Interviewer: The target is an HPt domain-containing protein from an unclassified Caulobacter, possibly one domain of it. Its helices mix greasy side chains with charged ones, so a binder must cover the first without stranding the second. How does a nanobody manage that?

Target: MSVDDCSTWGRLTSLPSRSIRHCWLRTFAPRLRAAMVNDPLAPLRARFTQRCVDDIATLRSLLNQDEVVRREPLRLLVHGLSGIAGSFGHASLSALAGDMDYALTQDQLVSDEKLSELVTALERIISEALGSEEP

Starting nanobody: EVQLQESGGGLVQAGGSLRLSCAASGSIFGIVLEGWYRQAPGKQREVVAVIFSSGKIHYVDSVKGRFTISRDNAKNTVYLQMNSLKPEDTAVYYCNVHLGDGGAYNEWGKGTLVTVSS

Designer: Every structure and outcome here is a computed prediction, not a measurement. Numbering runs sequentially along each chain, without an antibody scheme. Initially, the binder's CDR1 rests on target Val53, Ile56 and Ala57, CDR2 lies around Glu123, and CDR3 reaches Trp24 and Asp54. Each trial swaps binder residues in the template, the best design so far.

Interviewer: Does Ser54Ile + Asn106Arg gain or lose affinity?

Designer: It loses heavily in the prediction, leaving no reliable pose. Ser54 in CDR2 hydrogen-bonds to target Glu123, which an isoleucine side chain cannot do. Asn106 in CDR3 only brushes target Arg21 and His22. Neither swap can be blamed separately.

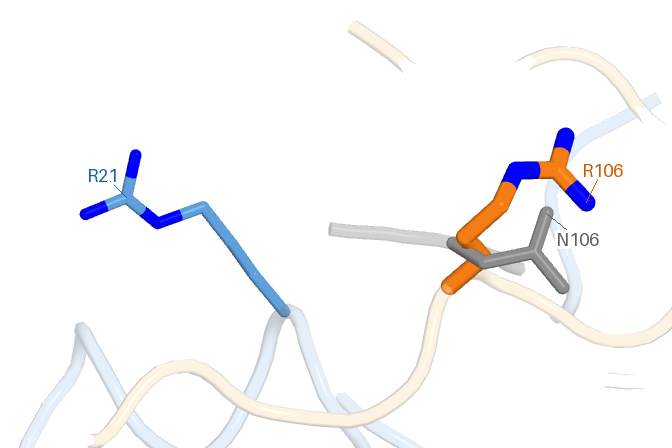
Asn106Arg laid onto the earlier pose near Arg21, with the old side chain gray, the new orange and target residues blue. These views use one predicted model apiece and draw its polar contacts as dashes; the text follows the consensus of the predictions, so the two can differ.

Interviewer: Is Val32Ile likely to strengthen binding?

Designer: No, it probably weakens it greatly, and no convincing complex forms. Val32 in CDR1 nestles against target Val53, Ile56 and Ala57, apparently with no room for another carbon.

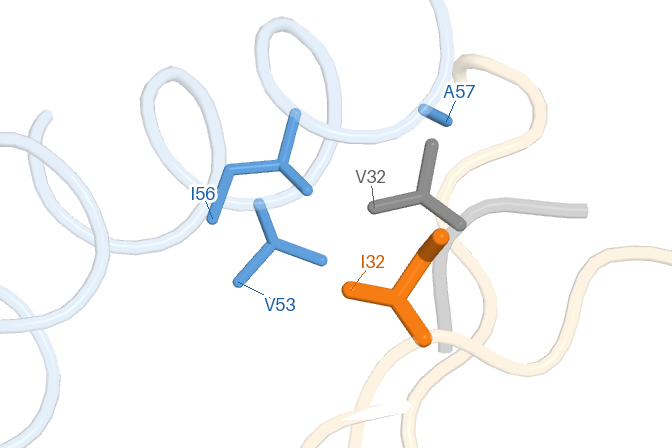
Val32Ile beside target Val53, Ile56 and Ala57.

Interviewer: How would His98Trp change engagement with the target?

Designer: It strengthens predicted engagement and becomes the template. His98 in CDR3 lay against target Trp24, Thr27 and Phe28. The pose shifts, and tryptophan meets Thr49, Gln50, Val53 and Leu130 instead. Its broad ring plausibly buries more nonpolar surface.

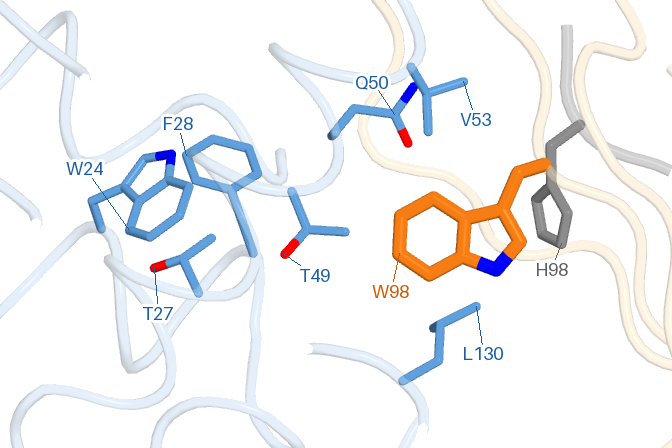
His98Trp with target Trp24, Thr27, Phe28, Thr49, Gln50, Val53 and Leu130.

Interviewer: Weaker or stronger with Gly100His + Gly103Gln?

Designer: Weaker, as modelled. Both CDR3 glycines only skimmed the target. His100 now hydrogen-bonds to target Asp54 and leans on Ala57, while Gln103 grazes Asp54. The pose moves: binder Ala104 gains contacts, but Trp98 loses target Leu130, and Leu99 its backbone bond to Gln50. New contacts don't guarantee improvement.

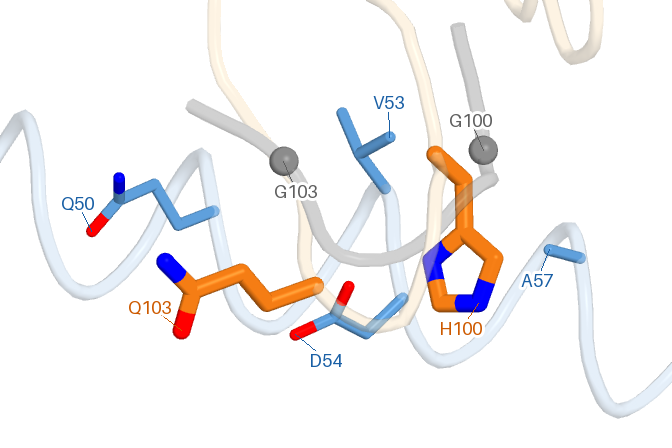
Gly100His + Gly103Gln near target Gln50, Val53, Asp54 and Ala57.

Interviewer: Does Gly102Arg + Gly103Ile gain or lose affinity?

Designer: Predicted affinity falls sharply, with no dependable pose. Gly102's backbone bonded to target Asp54, and Gly103 lay lightly by Gln50 and Asp54. Two bulky replacements may prevent CDR3 from making that turn.

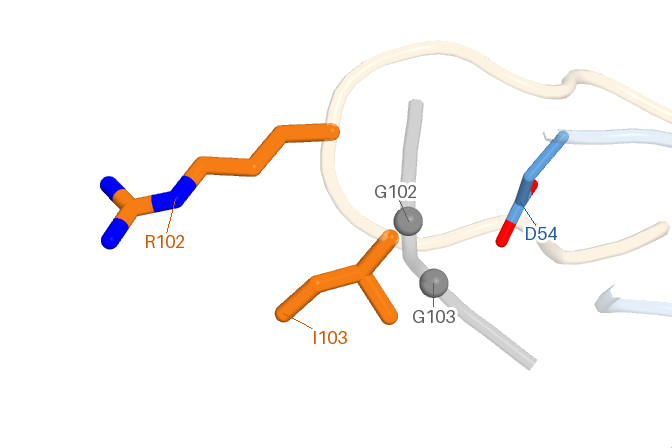
Gly102Arg + Gly103Ile laid onto the earlier pose by target Asp54.

Interviewer: Is Lys56Arg + Asn106Gln likely to strengthen binding?

Designer: Yes, likely, and both carry forward. In the template, CDR2's Lys56 merely rests on target Glu123. Arginine adds a salt bridge, despite the like charge of nearby Arg124. Position 106 has no lasting contact either way. As the pose shifts, binder Val50 gains target Leu130 and Ala104 gains Val53 and Asp54, while Trp98 loses Leu130 and Leu99 its bond to Gln50. The bridge is a plausible cause, but isn't isolated.

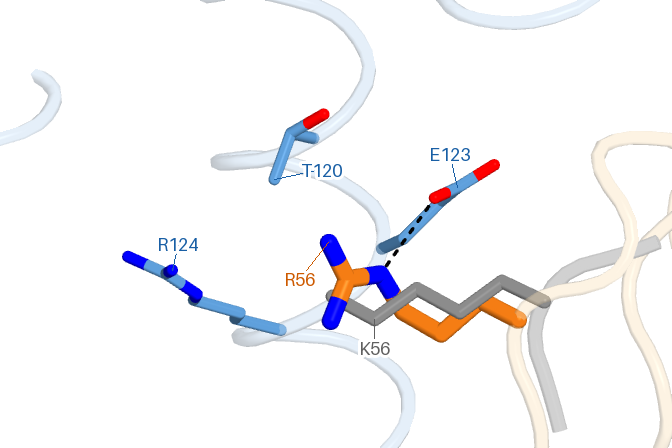
Lys56Arg with target Thr120, Glu123 and Arg124.

Interviewer: How would Val32Glu change engagement?

Designer: It greatly weakens modelled engagement, and no pose is trustworthy. A carboxylate is probably costly to bury against target Val53, Ile56 and Ala57. Since isoleucine also fares badly, both size and polarity seem to matter.

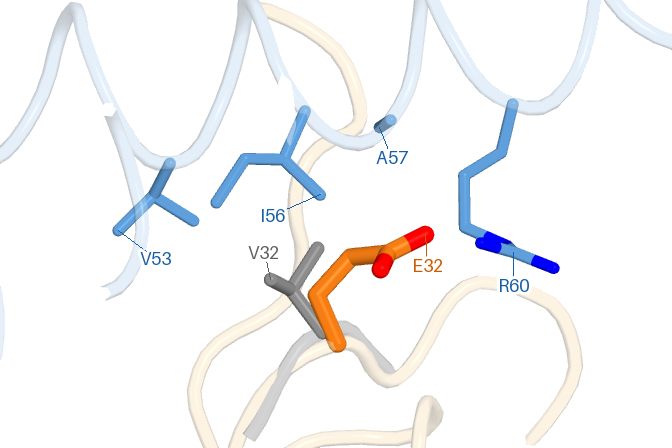
Val32Glu laid onto the earlier pose near target Val53, Ile56, Ala57 and Arg60.

Interviewer: Weaker or stronger with Leu99Val?

Designer: Neither, by prediction, so the template stays. Both side chains at this CDR3 position just graze target Val53. Binder Asp101 and Gly102 gain backbone bonds to Asp54, without evident benefit.

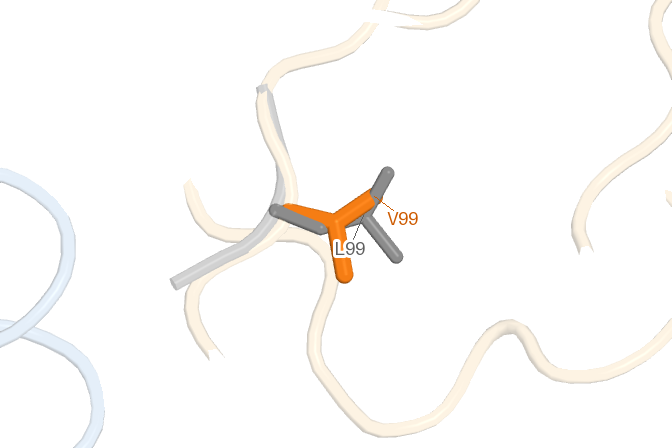
Leu99Val, with the old binder laid onto the new pose and no target residue close enough to draw.

Interviewer: Does Leu33Ala + Trp98Asn gain or lose affinity?

Designer: It is predicted to lose a great deal, with no settled pose. Small, polar asparagine can hardly replace Trp98's cover over target Thr49, Gln50 and Val53. But CDR1's Leu33, lightly touching Val53, Ile126 and Leu130, shrinks too and may share the blame.

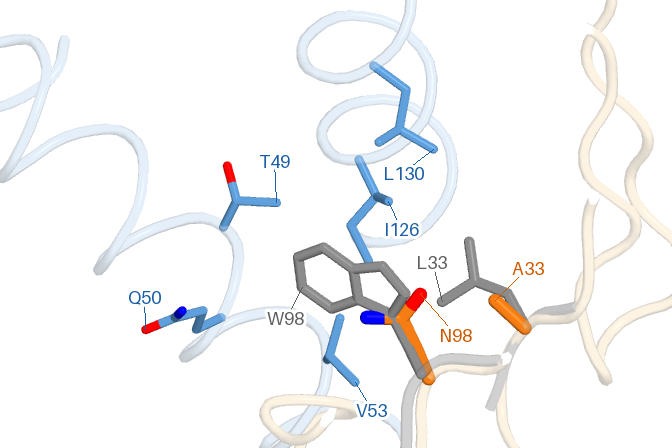
Leu33Ala + Trp98Asn laid onto the earlier pose by target Thr49, Gln50, Val53, Ile126 and Leu130.

Interviewer: Is Val50Leu + Phe52Ser likely to strengthen binding?

Designer: No, it probably weakens it severely, and the placement becomes unreliable. In CDR2, Val50 sits against target Leu130, and Phe52 against Glu123 and Ile126. Leucine may crowd the first spot, while serine may leave the second hollow.

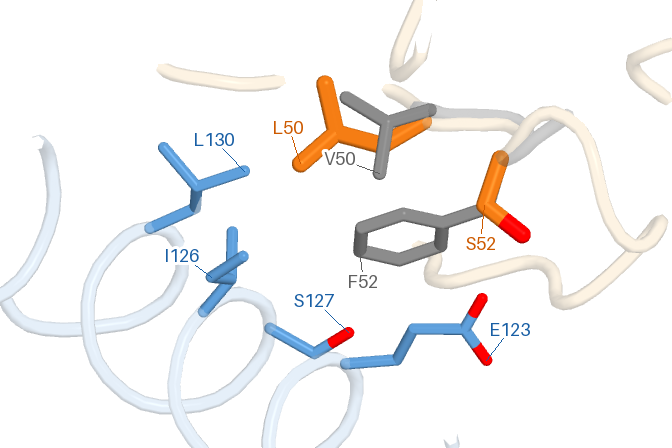
Val50Leu + Phe52Ser laid onto the earlier pose by target Glu123, Ile126, Ser127 and Leu130.

Interviewer: How would Arg56Gly change engagement?

Designer: Computed engagement drops steeply, leaving no credible pose. Glycine gives up both the packing and the salt bridge with target Glu123, and may also loosen CDR2.

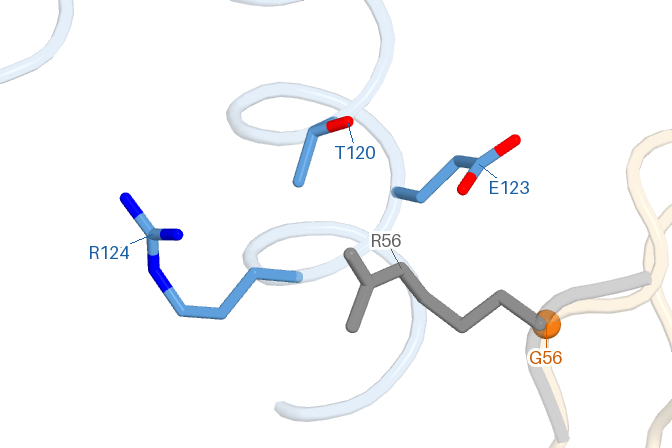
Arg56Gly near target Thr120, Glu123 and Arg124.

Interviewer: Weaker or stronger with Gly102Pro?

Designer: Neither, in the prediction, and it isn't kept. The pose shifts, but proline only brushes target Asp54, as glycine does in this template. Evidently glycine isn't essential here.

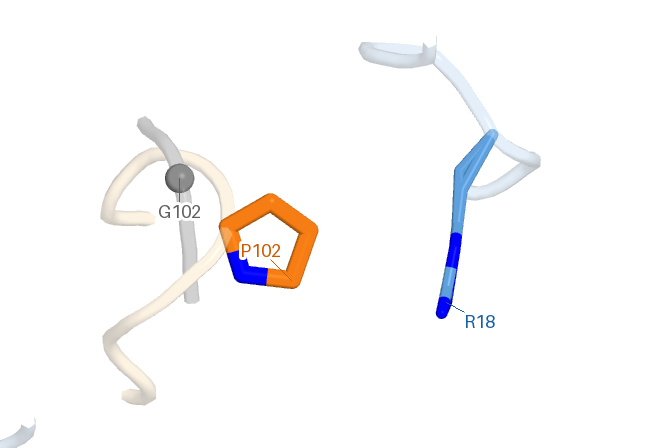
Gly102Pro near target Arg18, with the old binder laid onto the new pose.

Interviewer: Does Ser53Asp + Gln106Arg gain or lose affinity?

Designer: It gains predicted affinity and becomes the template. CDR2's Ser53 was barely reaching target Arg60; aspartate forms a salt bridge with it, though close to the like-charged Glu123. Arg106 bridges to target Glu133, where glutamine held nothing, and Trp98 regains Leu130. Either charge pair could contribute. Arg106 is clearly tolerated here, which casts suspicion on Ser54Ile earlier, although that template differed.

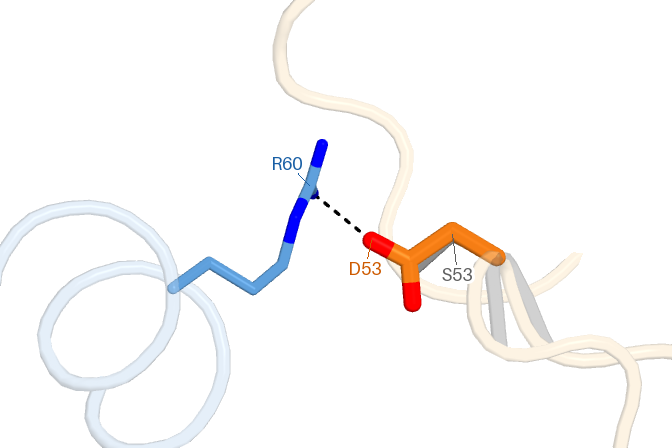
Ser53Asp with target Arg60.

Interviewer: Is Leu99Ile likely to strengthen binding?

Designer: No, probably neutral, so leucine stays. Isoleucine makes the same glancing contact with target Val53, and a new backbone bond from binder Gly102 to Asp54 brings no clear gain.

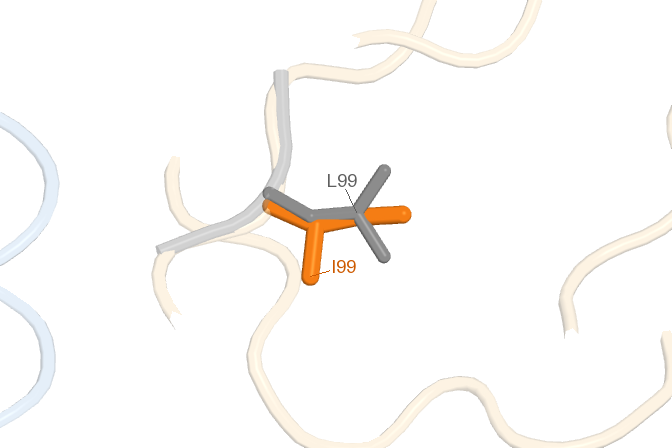
Leu99Ile, with no target residue close enough to draw.

Interviewer: How would Leu99Val change engagement on this template?

Designer: Predicted engagement is again about unchanged, and the template stands. Valine still skims target Val53. Binder Phe29 gains a backbone bond to Arg60, Tyr37 a hydrogen bond to Glu133, and Trp98 contact with Ile126. The contacts don't explain why that yields nothing.

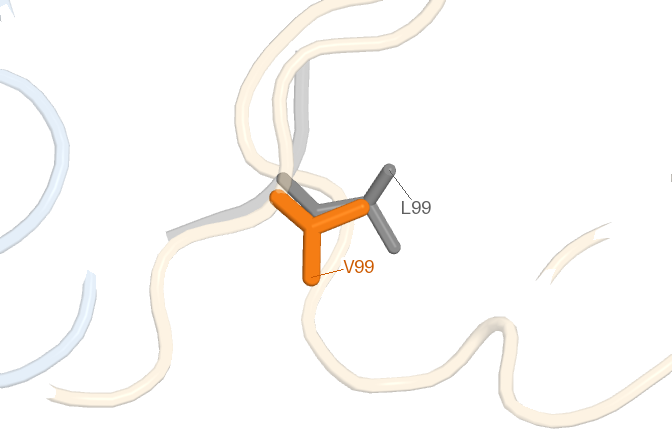
Leu99Val, with no target residue near enough to show.

Interviewer: Weaker or stronger with Asp101Glu?

Designer: Neither, as computed, so it isn't adopted. Asp101 in CDR3 hardly meets target Asp54. Glutamate bonds to it through the backbone, but the charge is unchanged and the longer side chain finds no partner.

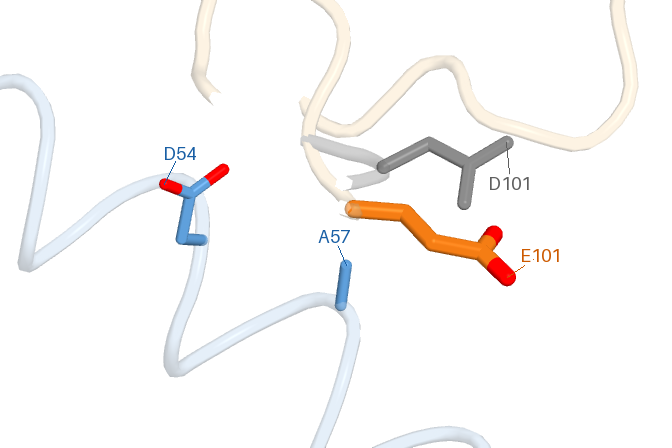
Asp101Glu near target Asp54 and Ala57.

Interviewer: Which design is best overall?

Designer: The one carrying Ser53Asp + Lys56Arg + His98Trp + Asn106Arg. It is predicted to bind far better than the start, with a confidently modelled interface.

Final nanobody: EVQLQESGGGLVQAGGSLRLSCAASGSIFGIVLEGWYRQAPGKQREVVAVIFDSGRIHYVDSVKGRFTISRDNAKNTVYLQMNSLKPEDTAVYYCNVWLGDGGAYREWGKGTLVTVSS

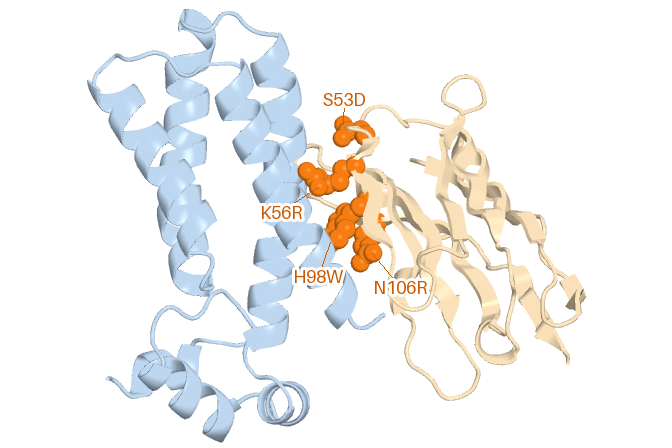
The final complex, with the target pale blue, the binder pale orange and changed side chains as orange spheres.

Interviewer: What does this target want from a binder?

Designer: The predictions favor a closely fitted nonpolar center: valine at binder position 32 against target Val53, Ile56 and Ala57, and tryptophan at 98 over Thr49, Gln50, Val53 and Leu130. Binder Val47, Val50 and Phe52 cover target Leu130 and Ile126, while Ala104 meets Val53 and bonds to Asp54 through its backbone.

Around that center, they favor polar partners: binder Asp53 for target Arg60, Arg106 for Glu133, and Ser54 and Arg56 for Glu123, though Arg56 keeps only its packing in the final model. Positions 99, 101 and 102 tolerate the modest single swaps tried. Avoid extra bulk or charge at 32 and stripping the side chain from 56. On the less certain evidence of paired swaps, also avoid shrinking the aromatics at 52 and 98, making 54 greasy, or loading CDR3's glycines with large side chains.